The target is a bacterial acyl-CoA thioesterase, with this sequence: MVAAPFRFRHRVTYAECTVGNHVYYARYLDILEQARGEFFRAAGVPLAELQAQDVIFPVIEAHLHYEAAARYDDELIIEIVVTELDRLKITFAYGVSNARNQIILTGRTRHVCANSEEKPKRMPPEVCHRLQAAFASPAPTATAPPTAPLARRVPKLPC

The starting minibinder was: FNARIWRWFLPLLQENQVKLEAELAKAKAAAAKSPSDDVQETLDFYRITTPNNQAFIDSLKQLL

The predicted pose of the binder on its target:
Amino acid sequence: MVAAPFRFRHRVTYAECTVGNHVYYARYLDILEQARGEFFRAAGVPLAELQAQDVIFPVIEAHLHYEAAARYDDELIIEIVVTELDRLKITFAYGVSNARNQIILTGRTRHVCANSEEKPKRMPPEVCHRLQAAFASPAPTATAPPTAPLARRVPKLPC
Amino acid sequence: FNARIWRWFLPLLQENQVKLEAELAKAKAAAAKSPSDDVQETLDFYRITTPNNQAFIDSLKQLL
Repeated sequence: MVAAPFRFRHRVTYAECTVGNHVYYARYLDILEQARGEFFRAAGVPLAELQAQDVIFPVIEAHLHYEAAARYDDELIIEIVVTELDRLKITFAYGVSNARNQIILTGRTRHVCANSEEKPKRMPPEVCHRLQAAFASPAPTATAPPTAPLARRVPKLPC
Repeated sequence: FNARIWRWFLPLLQENQVKLEAELAKAKAAAAKSPSDDVQETLDFYRITTPNNQAFIDSLKQLL
């Protein structure tokens, strides 16, 4: 199995663009939020289920660097890695590219674990274990499997 | 897979590894000096996360 960042694909919608046909800068935060939600789901701890357990992850810092415009109907690939994790907080780094592998944006968000009243709390042990496993990528393979069926290949799309 | 983006992320992961190793060392010292459930949970956390982050770094280096 090959270690790889979590990947999310997003098709730029009309509503996300300015009259100049580029994604309005603030909409990237919404796009990253969608990708982050799918990251938690893939890790086995969907945010909706965590919220039902009185666990949320408010953003306390967001930093974006814009490299190039994205336009209506572009396909964006959002890659996510966890760059900090303890029982009180998690930090994500994001890379956004288009279908031509051009870099659109890089970013970082930092989140604290809190209850629904926005009081900080330690992550429950099971949540910690799931997020720690997101660091524990399987050992990389030397090459792709020799005859892996293309239909299920994606080395590891969503786990 | 975007190698340029991953070359940007690798230093962040390596920086985090330095922090994790420091936190693990602190947690070990704290557990040795004044054991408690809270101190042990902290130690257990860094005992898992620190090597996992390094394994991820090592895996990414093989792809680059």

All structures here were computed rather than measured, and each change in binding reflects how a structure prediction model judged that variant's interface.

The first step, N16->D in the binder's first helix, was predicted to weaken binding. N16 had hydrogen-bonded to the backbone of the target's T83 and rested against T83 and E84. The variant could not be placed reliably, but aspartate cannot donate a hydrogen bond as asparagine does, and its charge may have clashed with E84.

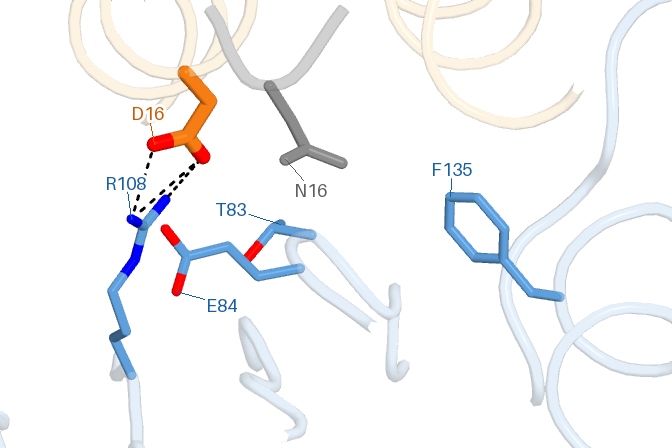
N16->D near target T83 and E84, with the old side chain in gray, the new one in orange and target residues in blue. Here and below, any dashes link polar atoms that lie close in one sampled model; the text follows the consensus of the predictions, so the two can differ.

With L12->F, predicted binding was weaker. This first-helix leucine had leaned on T83, in a target strand. The model found no dependable placement with phenylalanine, perhaps because a rigid ring fitted that spot less well.

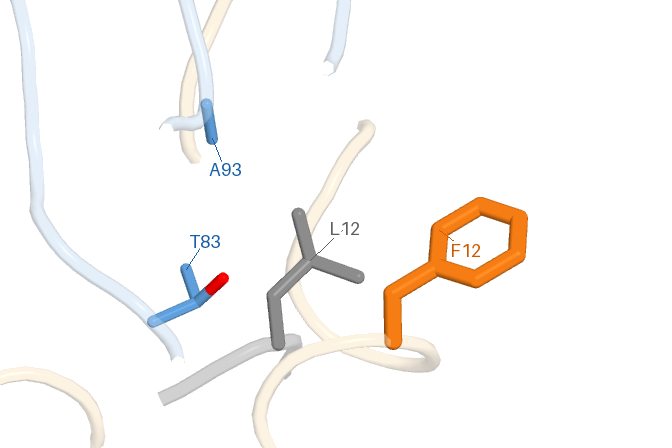
L12->F beside target T83 and A93.

F9->A was predicted to weaken binding, and left the binder's position uncertain. F9 had reached from the first helix onto the target's V81, A93 and Y94. A methyl group probably covered too little of that strand surface.

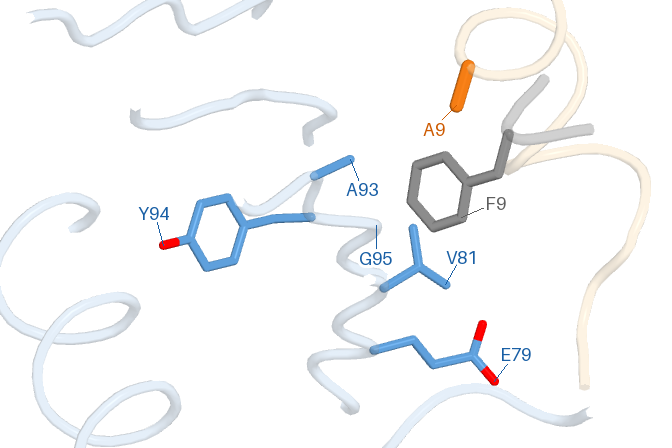
F9->A with target V81, A93 and Y94.

Next came N16->T, which gave weaker predicted binding and no trustworthy complex. Threonine is neutral, so charge alone could not explain the trouble here. Its short, branched side chain may have been unable to reproduce asparagine's bond to the target's T83 backbone.

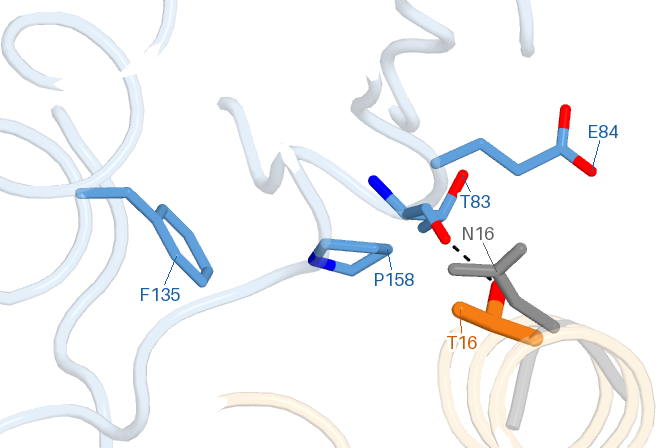
N16->T near target T83 and E84.

The paired swaps I5->F/N52->S were predicted to weaken binding. I5 had nestled against the target's G95 and I103, while N52, in the second helix, touched A136. A ring might have crowded the former site, or serine fallen short of the latter, but the uncertain structure could not separate these possibilities.

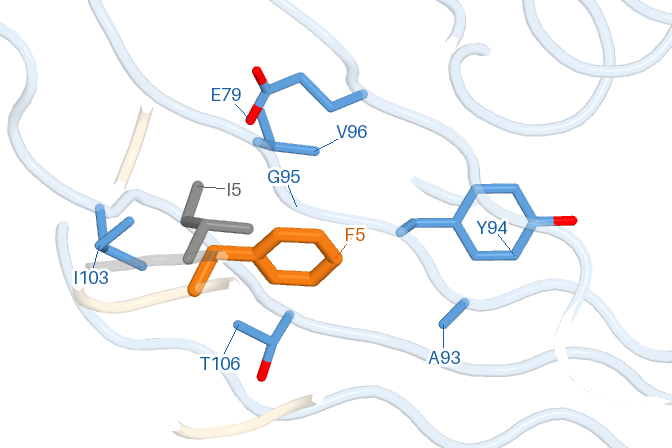
I5->F with target G95 and I103.

For F9->H/N16->L, predicted binding was weaker, with no clear arrangement on the target. Histidine made the ring facing V81, A93 and Y94 smaller and more polar, and leucine had no way to hydrogen-bond to T83. Both positions had already proved sensitive, so either could have been responsible.

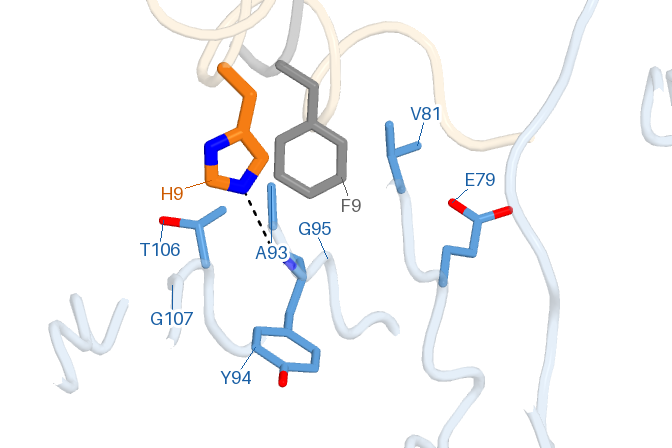
F9->H with target V81, A93 and Y94.

R4->W/K19->H was predicted to weaken binding. In the first helix, R4 had lain against the target's I103 and K19 had formed a salt bridge with E84. Losing these flexible, positive side chains might have mattered, though the model offered no reliable structure to show how.

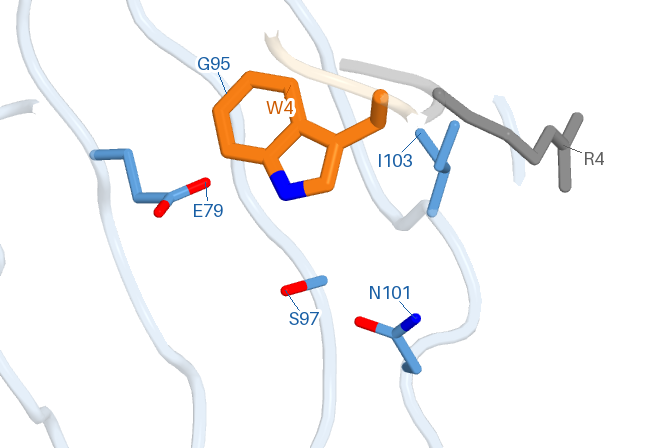
R4->W near target N101 and I103, with the variant laid onto the earlier design's pose.

In the second helix, Y46->T/L63->V led to weaker predicted binding and an unsettled placement. Y46 had only grazed the target's D86, and L63 had met V2. Both replacements branch close to the backbone, which may have strained the helix. The starting sequence remained the best design so far.

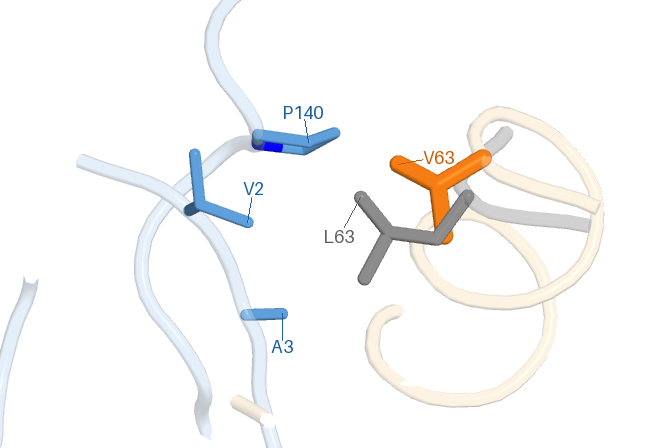
L63->V near target V2 and A3, with the variant laid onto the earlier design's pose.

P51->K was predicted to strengthen binding greatly, and became the best design so far. Neither residue kept a steady hold on the target. Proline disrupts a helix's backbone hydrogen bonding, so replacing it plausibly let the second helix sit better. Neighboring N52 gained a hydrogen bond to the target's Q132 backbone, while the binder's F1 and N2 gained contacts with N101 and I103, respectively.

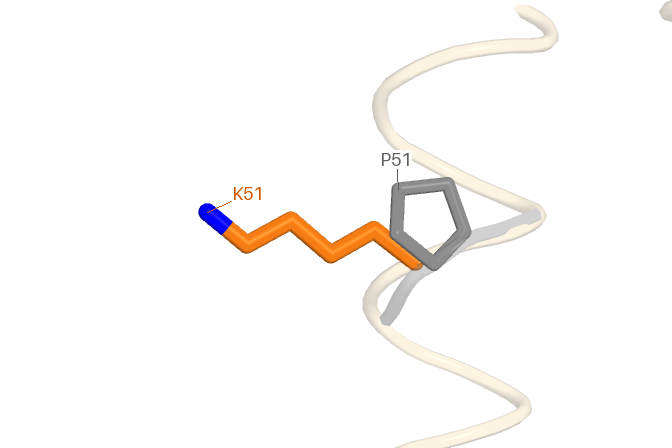
P51->K, with no target residue close enough to be drawn.

On that new background, L12->K/I48->N made predicted binding much weaker. L12 had been lying against the target's T83 and R108, but lysine found no lasting partner and may have been repelled by the arginine. In the second helix, asparagine only brushed Q132, where I48 had packed. Each swap gave up a nonpolar contact, so their effects could not be separated.

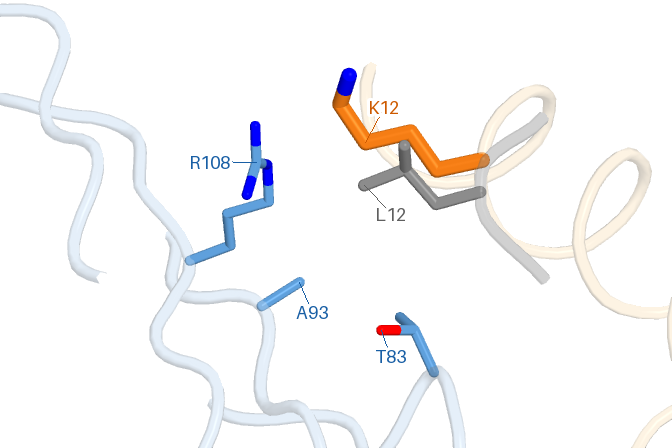
L12->K with target T83, A93 and R108.

F56->Y left predicted binding about the same and was not kept. This second-helix ring still covered the target's A3, A4 and V81, and tyrosine added a hydrogen bond to the A4 backbone. Contacts with P5 and F135 disappeared, as did the binder's S59 contacts with V2 and A3, possibly cancelling the gain.

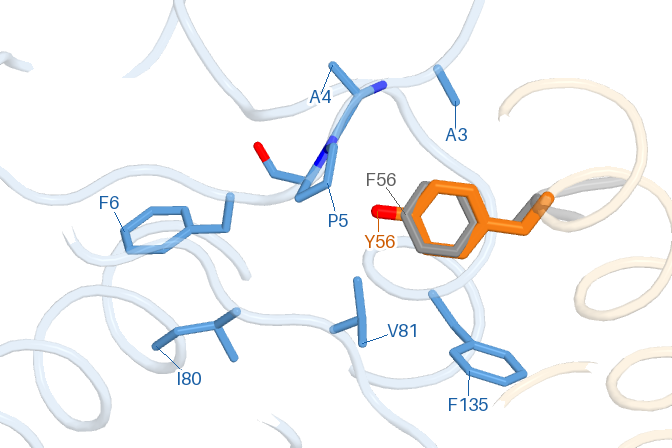
F56->Y among target A3, A4, P5, V81 and F135.

The swap F45->M was predicted to weaken binding sharply. From the second helix, F45 had spanned the target's L85, D86, R87, C128 and Q132, with its backbone hydrogen-bonded to Q132. Methionine lost that bond and the R87 contact. The binder also shifted, pulling F1 and N2 off the target's N101, which suggested that the broad ring helped set the whole pose.

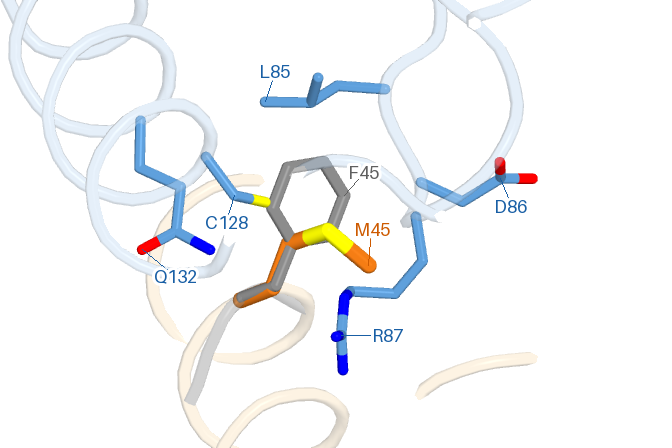
F45->M with target L85, R87, C128 and Q132, the old binder laid onto the new pose.

With N2->D, predicted binding was far weaker, and the model could no longer position the binder with confidence. In the binder's opening loop, N2 had hydrogen-bonded to both the side chain and backbone of the target's N101 and touched I103. Aspartate has nearly the same shape, so the missing donor or added charge was the likely cause.

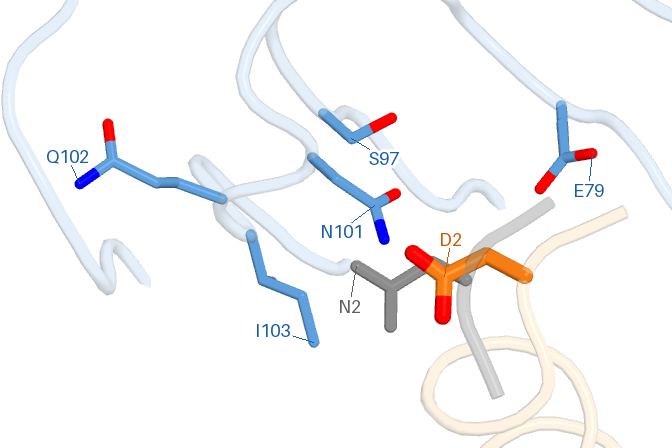
N2->D near target N101 and I103.

F1->Q gave stronger predicted binding and was carried forward. F1 had bonded to the target's N101 through its backbone, whereas glutamine only skimmed R7 and N101. The binder's K19 regained its salt bridge with E84, while N2 lost touch with I103. These contacts did not clearly explain the gain, though shedding an exposed, greasy ring may have helped.

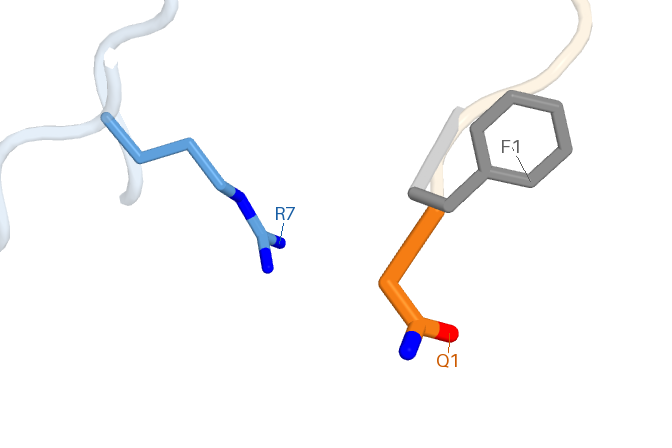
F1->Q beside target R7.

F45->S was predicted to weaken binding severely. Serine hydrogen-bonded to the target's Q132 but gave up all the packing across L85, D86, R87 and C128, and the binder's T49 lost its own bond to Q132. As with methionine, the result pointed to a need for a large, flat side chain.

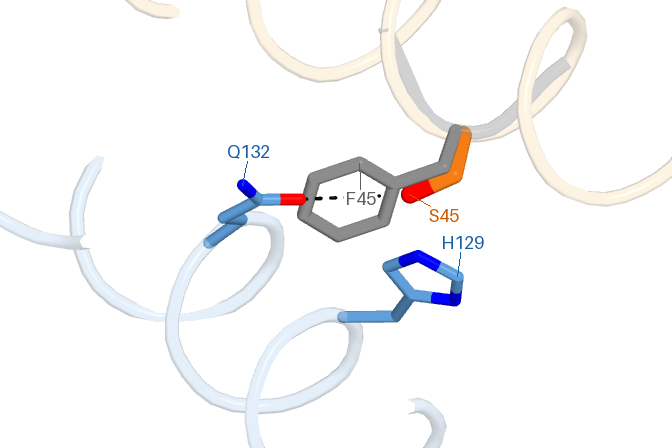
F45->S with target H129 and Q132, the old binder laid onto the new pose.

Predicted binding barely moved with L60->M, which was set aside. Near the end of the second helix, either residue rested on the target's P5, suggesting that both supplied enough nonpolar surface.

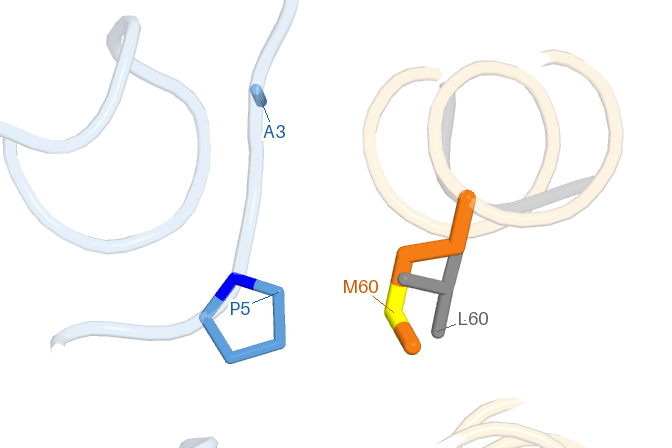
L60->M beside target A3 and P5.

Q1->G also left predicted binding essentially unchanged, so glutamine stayed. Glancing contacts with the target's R7 and N101 gave way to an equally faint one with E79. Since glycine served about as well, the earlier gain probably owed more to removing phenylalanine than to adding glutamine.

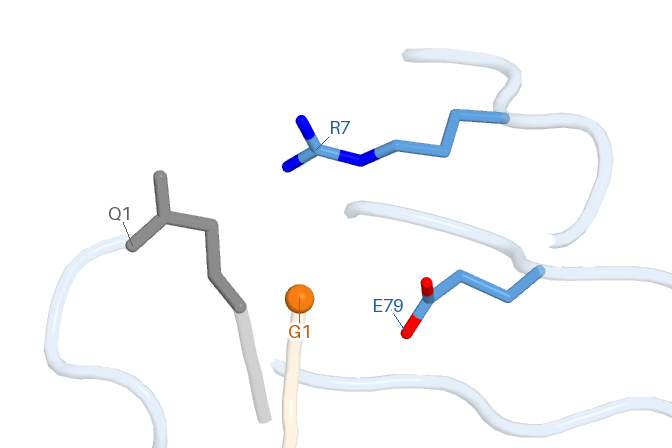
Q1->G near target R7 and E79.

P11->K/L63->Q was predicted to strengthen binding, making it the best design so far. Position 11 had no stable target contact before or after, but removing a proline may have steadied the first helix. Q63 kept leucine's contact with the target's V2 and traded packing on A4 for a hydrogen bond to the A3 backbone. Elsewhere, the binder's W8 reached R108 and T42 bonded to R87, while some other packing was lost. Neither swap was tested alone, so neither could claim the credit.

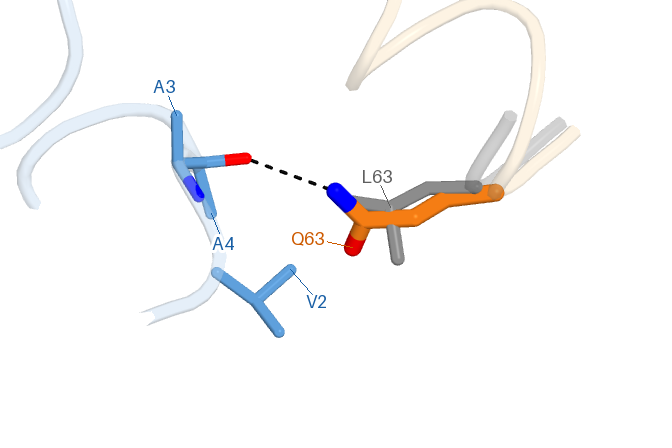
L63->Q with target V2, A3 and A4.

F56->M made little difference to predicted binding and was not adopted. Methionine held on to the target's A3, A4 and P5 but let go of V81. Together with the tyrosine result, this suggested that the site accepted several bulky, largely nonpolar side chains.

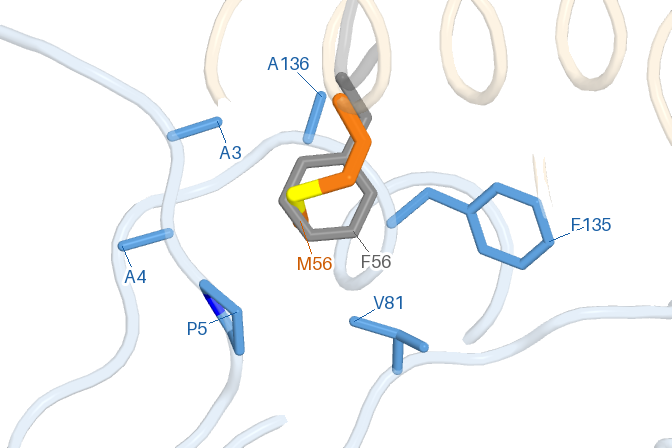
F56->M among target A3, A4, P5 and V81.

The best design overall carried F1->Q/P11->K/P51->K/L63->Q. Its interface was modelled with confidence, and its predicted binding was far stronger than at the start.

Its sequence was: QNARIWRWFLKLLQENQVKLEAELAKAKAAAAKSPSDDVQETLDFYRITTKNNQAFIDSLKQQL

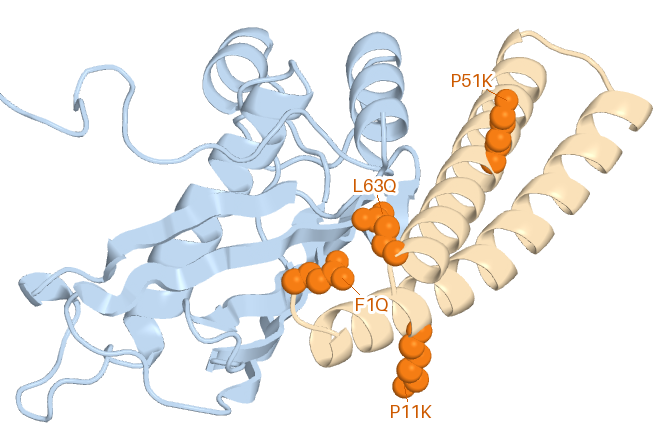
The whole final complex, with the target in pale blue, the binder in pale orange and side chains that differ from the start as orange spheres.

For this target, the predictions favored a binder with phenylalanine at 45, spread between the target's L85 to R87 stretch and the helix bearing C128 and Q132. On the strand surface, they favored phenylalanine at 9 against V81, A93 and Y94, and leucine at 12 against T83. Asparagines at 2 and 16 supplied hydrogen bonds to the target's N101 and T83. Binder positions 56 and 60 tolerated other bulky, mostly nonpolar residues near the target's N-terminus, and position 1 did better with glutamine or glycine than with phenylalanine.

The predictions argued against shrinking the rings at 9 and 45, enlarging residue 12 to a ring, or turning either asparagine into an acid. They also favored replacing prolines within the helices, most clearly at 51, where the largest predicted gain came from a residue with no steady contact of its own.